Interviewer: The target is a DUF6894 domain-containing protein from an unclassified Bradyrhizobium, possibly just one domain of it.

Target sequence: MPQYRFDLIGELAARDITGHECMNDTEARRDGDLLAHRLVSEKPSLLSDRNFIIVRNDKGDEIYRAPLALH

Starting minibinder: MKLVLGKKPKNSERVPYLILNKKKGSFALFAFIYDKDEKKYYVEIFHKGKDKIYEVSKEKLEKLKKRVFEIGEEIRKNPKLEVNFYEIEKEN

Modelled complex:
Amino acid sequence: MPQYRFDLIGELAARDITGHECMNDTEARRDGDLLAHRLVSEKPSLLSDRNFIIVRNDKGDEIYRAPLALH
Amino acid sequence: MKLVLGKKPKNSERVPYLILNKKKGSFALFAFIYDKDEKKYYVEIFHKGKDKIYEVSKEKLEKLKKRVFEIGEEIRKNPKLEVNFYEIEKEN
Repeated sequence: MPQYRFDLIGELAARDITGHECMNDTEARRDGDLLAHRLVSEKPSLLSDRNFIIVRNDKGDEIYRAPLALH
Repeated sequence: MKLVLGKKPKNSERVPYLILNKKKGSFALFAFIYDKDEKKYYVEIFHKGKDKIYEVSKEKLEKLKKRVFEIGEEIRKNPKLEVNFYEIEKEN
């Protein structure tokens, strides 16, 4: 299955050093949204229009940005 | 490792990492910090709602980096792996 990375950018940056397999870009986008929600839930100070989870494929291409804003 | 309260290094190099366990729906944030003014090293850890910063030696910081990357590889190979990052804080 393809590998994806989920990097945090914005007011707090963090590089995803784990990487996870997803069936396709559609699943990876959904997982990016889920991660953004979990981050805000556990660390509310991350809630901001400036913060995103960047979903990248194994070529390093950004395919999606999940905002850490309210959904 | 020595816990330090209220530490906010202003002139520092900061290398932040995210460890994600997609299967468990959990994450940890690690930042490896060098304070250029005081010439001291820190590791900041956010896990399970706790945000702690520790002063560490350079040697300890490099060991923690290696361990954090090893954990990332272990999770990638076994997404069902459960990791208690709180115990990493206590390993030394």

Designer: Every structure here is modelled, and every effect on binding comes from a computed interface score rather than an experiment.

Interviewer: What does the first step, L18F/R76M, do to the binder?

Designer: It is a predicted loss, so the starting design remains the template. Phe18, on the binder's first strand, keeps leucine's backbone hydrogen bonds to target Arg15 and Ile17 and adds packing, including against Leu8 and Leu39. Met76, on the helix, removes a positive charge near target Arg5 but gives up a hydrogen bond to the Thr18 backbone. Either swap could be responsible.

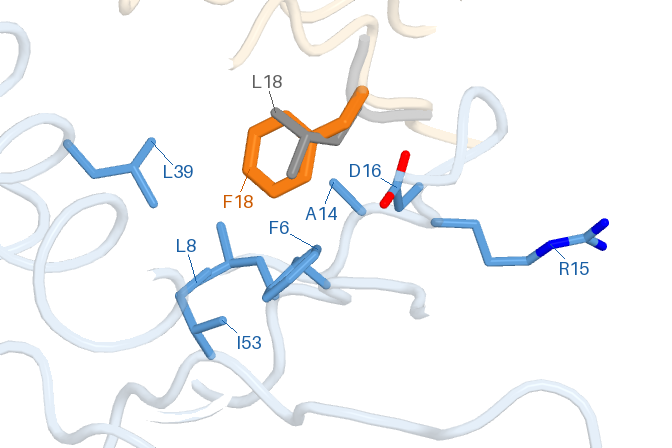
L18F near target Leu8, Ala14 and Leu39, with the old side chain gray, the new one orange and target residues blue. The close-ups each come from a single predicted structure, whose polar contacts are dashed; the description keeps to bonds found in a majority of the models.

Interviewer: And L18I on its own?

Designer: That is predicted to be neutral. Isoleucine preserves the backbone pairing and touches target Ala14, Asp16 and Leu39, while binder Lys22 and Arg76 each lose a hydrogen bond. A similarly sized aliphatic residue seems acceptable, but the template is unchanged.

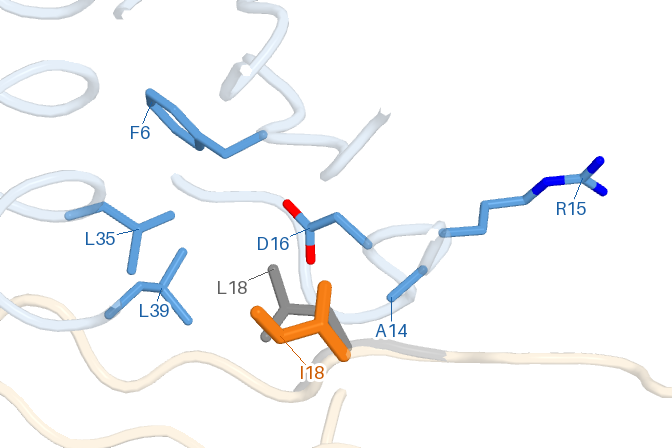
L18I beside target Ala14, Asp16 and Leu39.

Interviewer: How about Y17F/K22P?

Designer: The score stays about level. Binder Phe17 holds on to target Ile17 but loses Arg15. In the loop, Pro22 still touches target His20 but forfeits lysine's hydrogen bonds and its salt bridges to Glu27 and Asp31. Those links look dispensable, perhaps because exposed charges are nearly as well served by water.

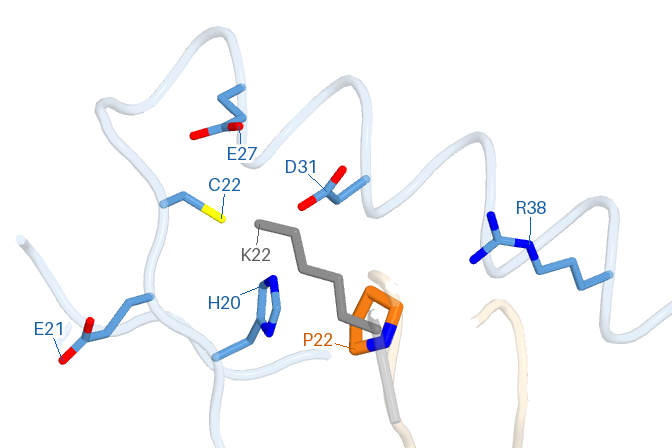
K22P with target His20, Glu27 and Asp31.

Interviewer: What happens with L29Y, on the second strand?

Designer: There is no real predicted change. Leucine only grazes the target, whereas the larger tyrosine rests against its Leu12 and Ala14. The extra contact brings no evident benefit, so leucine stays.

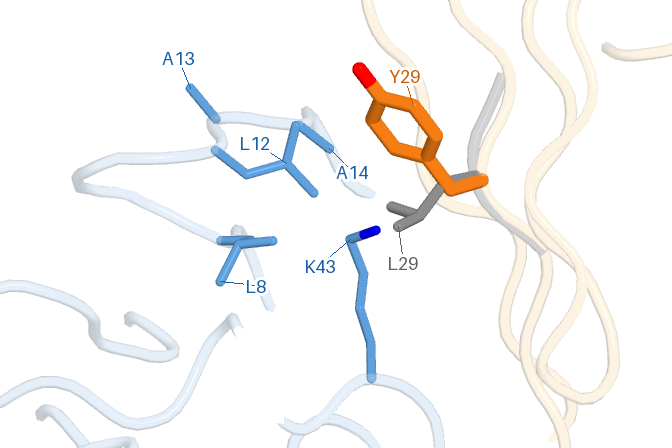
L29Y near target Leu12 and Ala14.

Interviewer: And Y17F/G49L?

Designer: This pair is inferior by the score. The model cannot place the binder reliably, so there are no new contacts to trust. Binder Gly49 sits in a loop, just brushing target Glu42. Since Y17F was tolerated alongside K22P, suspicion falls on the leucine, which may not suit a bend built around glycine, but that is unproven.

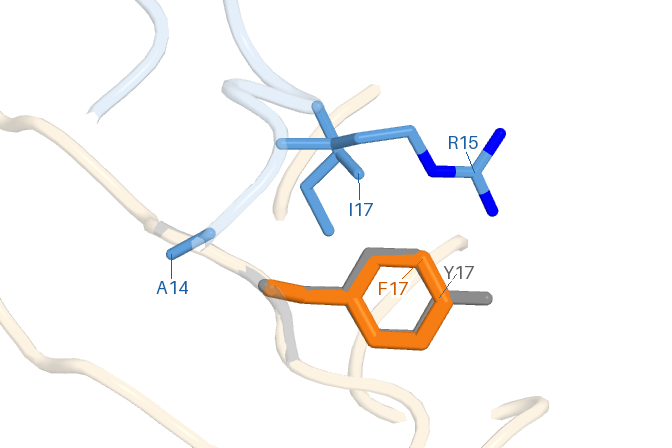
Y17F with target Ala14, Arg15 and Ile17.

Interviewer: What comes of P16R/I19V?

Designer: A large predicted gain, and it becomes the template. Binder Arg16 retains proline's backbone hydrogen bond with target Arg15 and its contacts with Ala13 and Ala14, and it also reaches Leu12. Val19 lies against target Ile17, as isoleucine did. Replacing proline may let the strand pair more comfortably, and arginine's long hydrocarbon stem can cover nonpolar surface, though this step cannot divide the credit between the swaps.

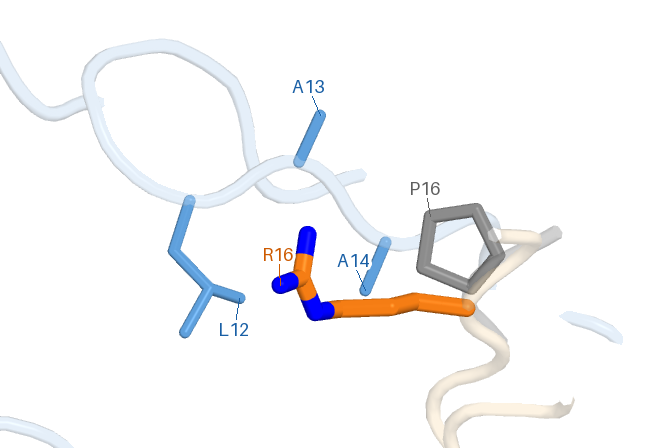
P16R beside target Leu12, Ala13 and Ala14.

Interviewer: Building on that, what about L18R/F27R?

Designer: The pair is predicted to be strongly deleterious. Binder Arg18 keeps the strand pairing and hydrogen-bonds to the backbone of target Phe6. On the second strand, Arg27 trades phenylalanine's contacts with Arg38, Leu39 and Glu42 on the target helix for packing and a hydrogen bond at Leu35. Putting two charges into largely nonpolar surroundings probably costs more than those bonds return.

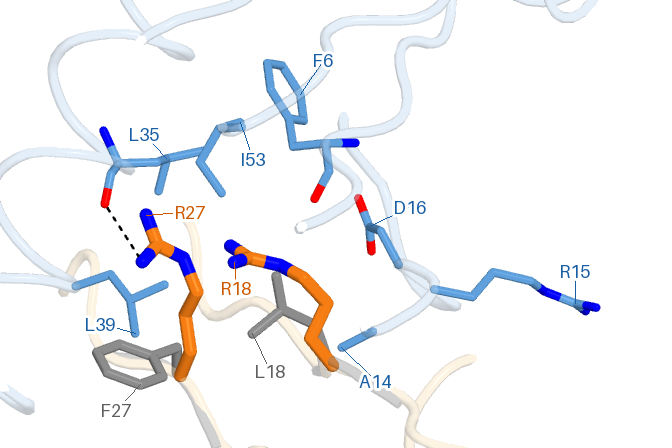
L18R and F27R with target Phe6, Asp16, Leu35 and Leu39.

Interviewer: Does I75V, in the binder's helix, change anything?

Designer: It is neutral by the score and is not kept. Valine touches target Thr18 just as isoleucine does, so the extra carbon appears unnecessary.

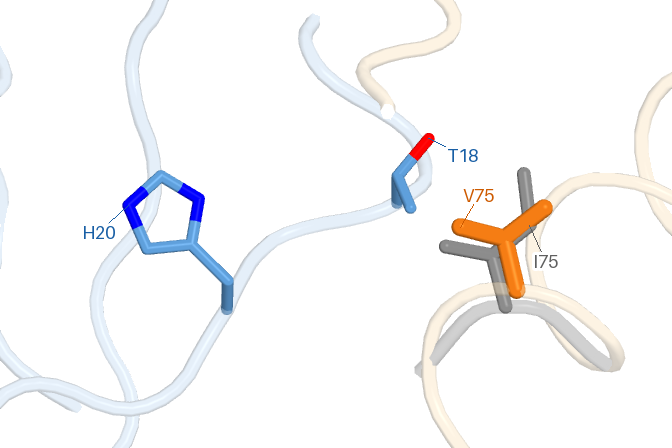
I75V near target Thr18 and His20.

Interviewer: And F27H?

Designer: Neither a predicted gain nor a loss. Histidine lies against target Leu35, Arg38 and Leu39 and hydrogen-bonds to Glu42. A flat ring seems able to serve here even when it is polar, but the template keeps phenylalanine.

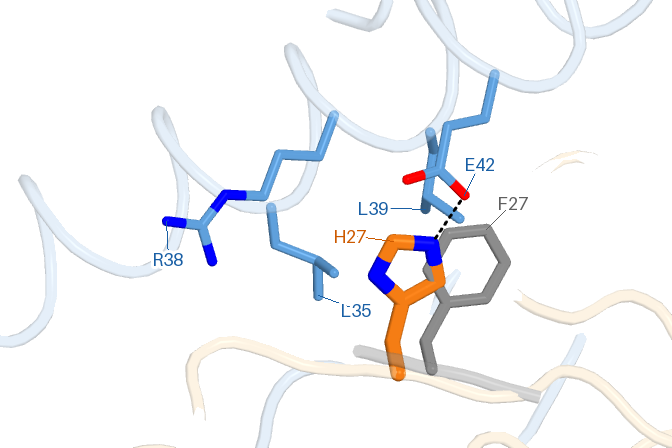
F27H against target Leu35, Arg38, Leu39 and Glu42.

Interviewer: How does L20A/K22R fare?

Designer: About the same as the template, by the score. Binder Ala20 loses leucine's packing with target Phe6, Asp16, His20 and Leu35, but keeps the backbone hydrogen bond to Thr18. Arg22 forms salt bridges with both Glu27 and Asp31, where the template's lysine reaches only Asp31. Arginine may be compensating, or the leucine side chain may matter less than it appears to.

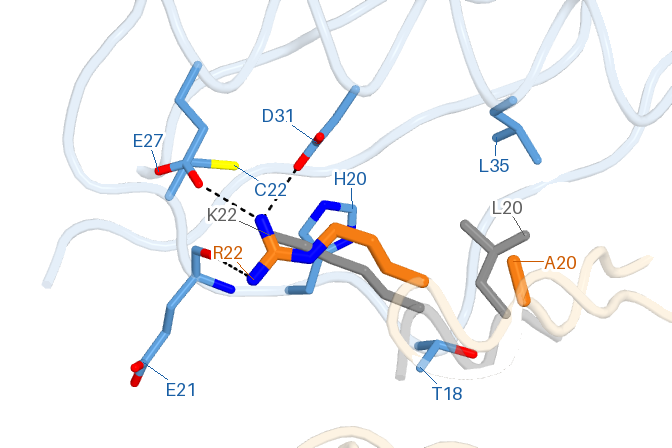
L20A and K22R with target His20, Glu27, Asp31 and Leu35.

Interviewer: What about N21L?

Designer: It is predicted to be neutral. Asparagine hardly meets target His20, while the leucine hydrogen-bonds to it through the backbone. Binder Lys22 loses its bridge to target Asp31, and binder Lys24 picks up both Asp31 and Glu27. The charge pairs seem simply to rearrange, and the swap is dropped.

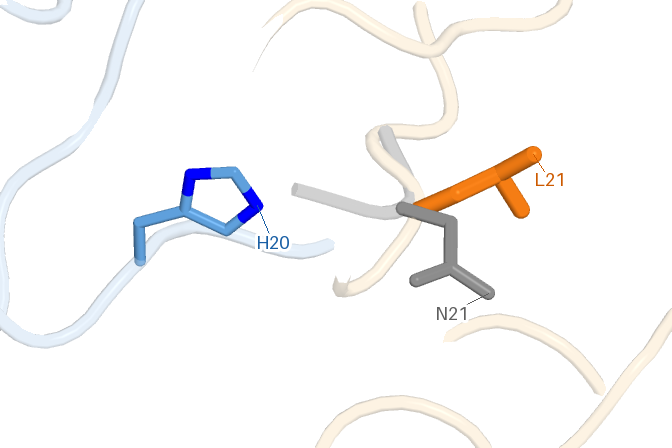
N21L beside target His20.

Interviewer: And R16P/G25P?

Designer: That gives a large predicted loss. Returning to proline at binder position 16 removes the contact with target Leu12. Pro25, on the second strand, loses glycine's backbone hydrogen bond to target Arg38, and its rigid ring may distort the strand. The result fits a useful role for Arg16, but the second proline prevents a clean comparison.

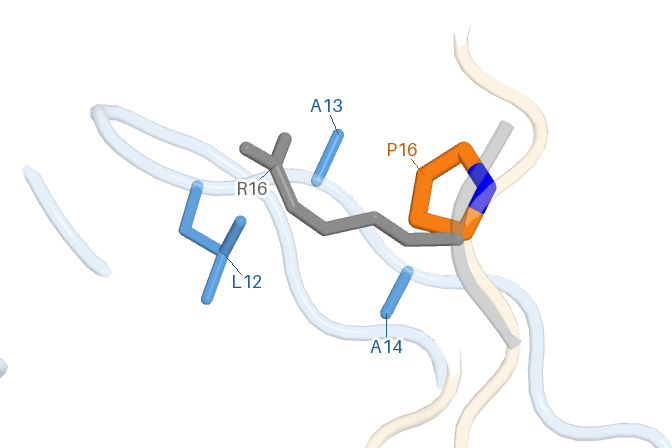
R16P next to target Leu12, Ala13 and Ala14.

Interviewer: What is the effect of L20V?

Designer: It is far inferior by the score. Valine keeps only the contact with target Leu35, losing Phe6, Asp16, His20 and the backbone hydrogen bond to Thr18. Smaller size is an incomplete explanation, because alanine was tolerated together with K22R. Alanine kept that hydrogen bond, so valine's branching close to the backbone may be pushing the strand out of position.

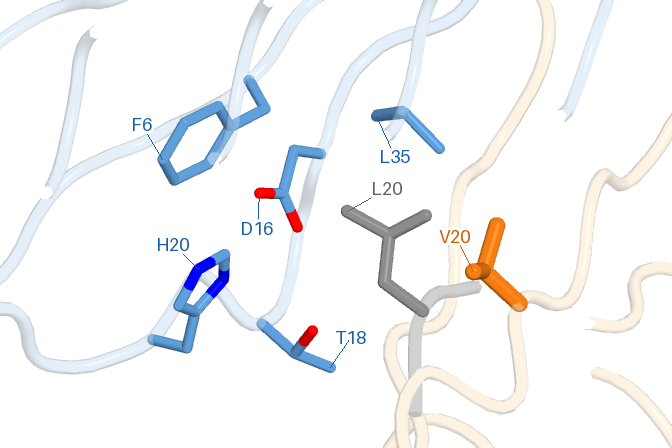
L20V with target Phe6, Thr18, His20 and Leu35.

Interviewer: How about Y17Q/L18V?

Designer: The prediction is a large loss. Binder Gln17 still touches target Ile17 but no longer Arg15. Val18 keeps the backbone pairing and meets target Ala14 and Asp16, without reaching Leu39 as isoleucine did. Losing the aromatic ring, shortening the neighbouring side chain, or both could account for it.

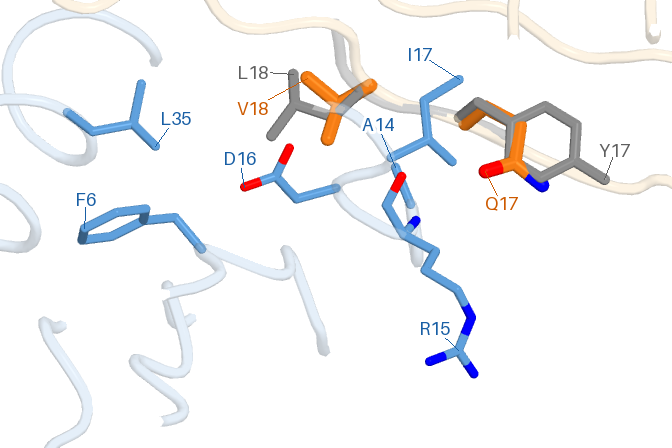
Y17Q and L18V with target Ala14, Arg15, Asp16 and Ile17.

Interviewer: And G72A?

Designer: This design is superior by the score and becomes the new template. Glycine, in the binder's helix, makes only glancing contact with target Ile17 and Thr18, whereas alanine's methyl group nestles against both. It probably fills a small gap, and alanine also generally stabilizes a helix better than glycine does.

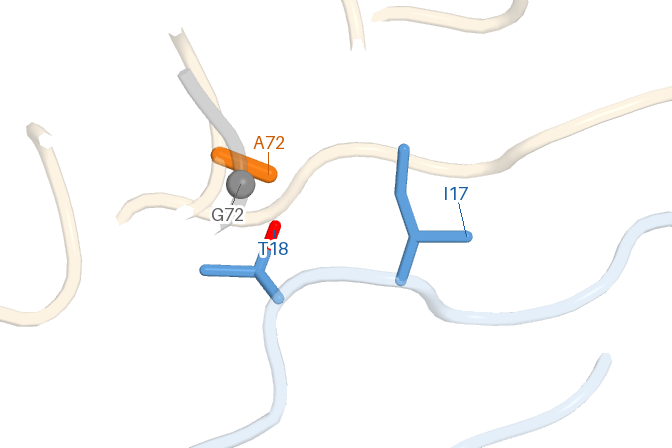
G72A against target Ile17 and Thr18.

Interviewer: What does L18W do from there?

Designer: It is predicted to be deleterious. Tryptophan hydrogen-bonds to the backbone of target Phe6 and touches Ala14, Asp16, Leu39 and Ile53. Meanwhile, binder Leu20 loses target Leu35, and binder Phe27 loses target Arg38. The bulky ring may be making its own contacts at its neighbours' expense.

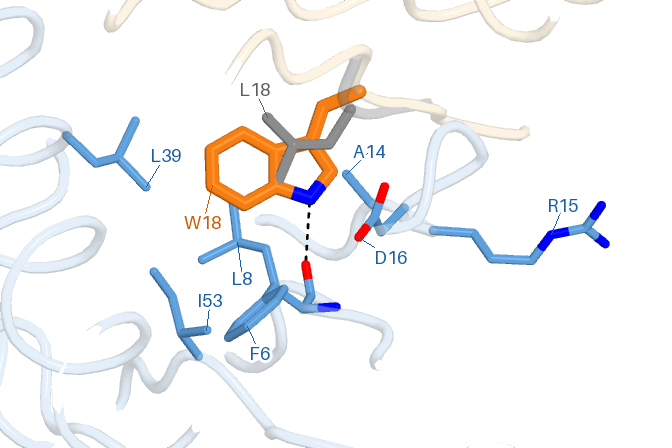
L18W among target Phe6, Ala14, Asp16, Leu39 and Ile53.

Interviewer: And D51S, on the fourth strand?

Designer: The score hardly moves. Aspartate forms a salt bridge with target Lys43, while serine has no consistent contact with the target. This charge pair also seems to contribute little, though the template retains it.

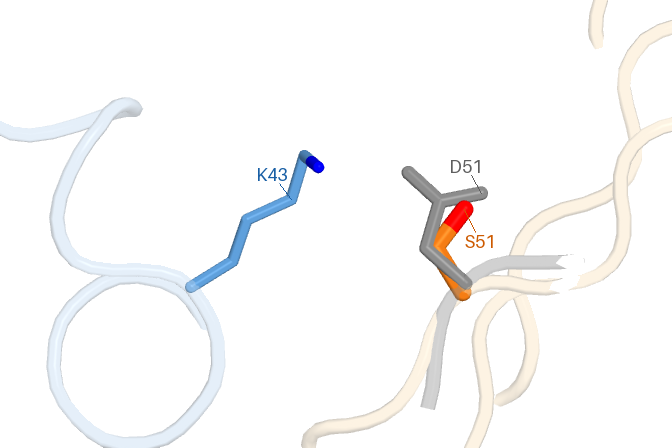
D51S near target Lys43.

Interviewer: What about V19A?

Designer: That swap is predicted to be neutral, so valine stays. Valine leans on target Ile17, and alanine only skims Ile17 and Thr18. Binder position 19 apparently needs little bulk.

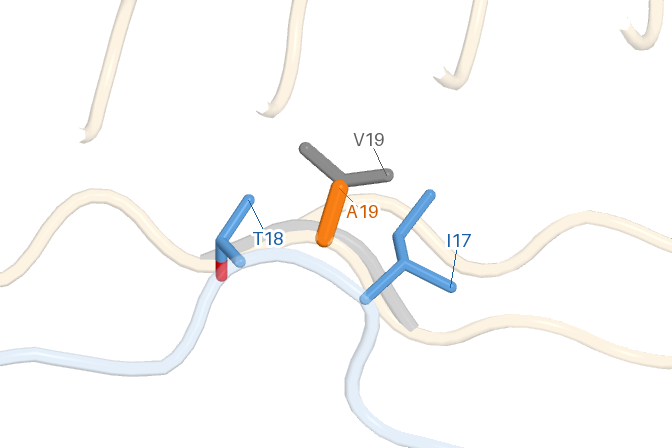
V19A beside target Ile17 and Thr18.

Interviewer: And L18H?

Designer: It comes out as a large predicted loss. Histidine keeps the strand pairing, touches target Ala14 and Asp16, and hydrogen-bonds to the Phe6 backbone. But binder Leu20 loses target Phe6 and Asp16, and binder Lys22 loses its hydrogen bond to target Glu21. A polar ring seems poorly suited to this site. Arginine, tryptophan and histidine all reach the Phe6 backbone, and each of those designs is inferior by the score.

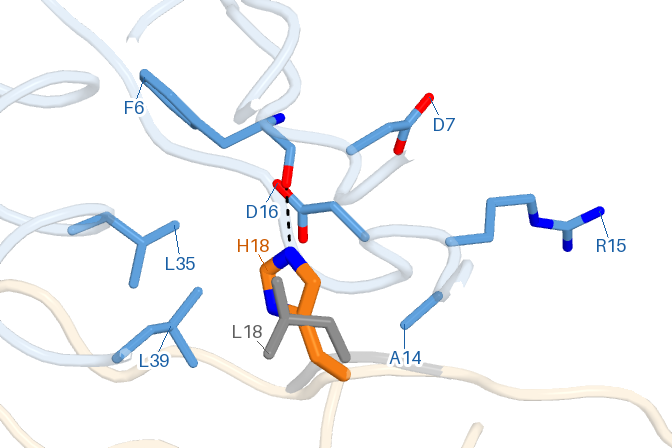
L18H with target Phe6, Ala14 and Asp16.

Interviewer: Which design is best overall?

Designer: The template carrying P16R/I19V/G72A. It is far superior to the start by the score, and its interface is predicted with confidence.

Final sequence: MKLVLGKKPKNSERVRYLVLNKKKGSFALFAFIYDKDEKKYYVEIFHKGKDKIYEVSKEKLEKLKKRVFEIAEEIRKNPKLEVNFYEIEKEN

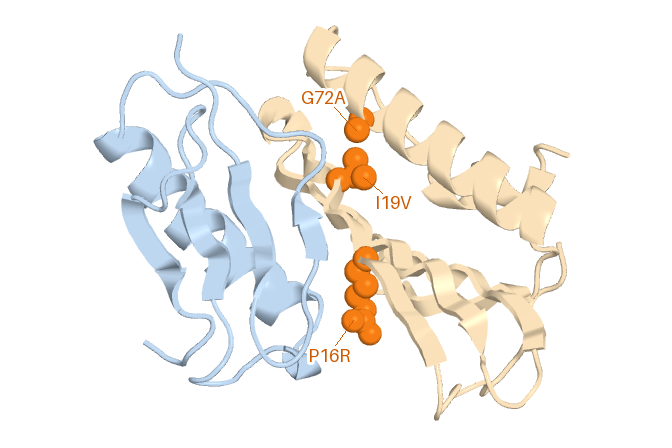
The final complex, with the target pale blue, the binder pale orange and the side chains that differ from the start as orange spheres.

Interviewer: So what does this target want from a binder?

Designer: The predictions favor a strand, binder positions 16 to 20, that pairs through its backbone with target Arg15, Ile17 and Thr18. Along it, they favor arginine at 16 with valine at 19, a combination in which 19 can also shrink to alanine. Position 17 does well with tyrosine and may need its ring. Position 18 prefers a medium aliphatic side chain, leucine or isoleucine. Leucine suits position 20, where it reaches target Phe6 and Leu35.

On one side of that strand, binder Phe27 and Phe46 lie against the target's helix, and histidine also serves at 27. On the other, the binder's helix covers target Ile17 and Thr18 with Phe69, Ala72, Ile75 and Arg76, and alanine is favored over glycine at 72. The salt bridges from binder positions 22 and 51 look optional.

The predictions argue against tryptophan or histidine at 18 and valine at 20. From paired swaps, they also suggest caution with phenylalanine, arginine or valine at 18, glutamine at 17, arginine at 27, proline at 16 or 25, leucine at 49 and methionine at 76. Throughout, they favor side chains that fit without disturbing their neighbours over those that merely add contacts.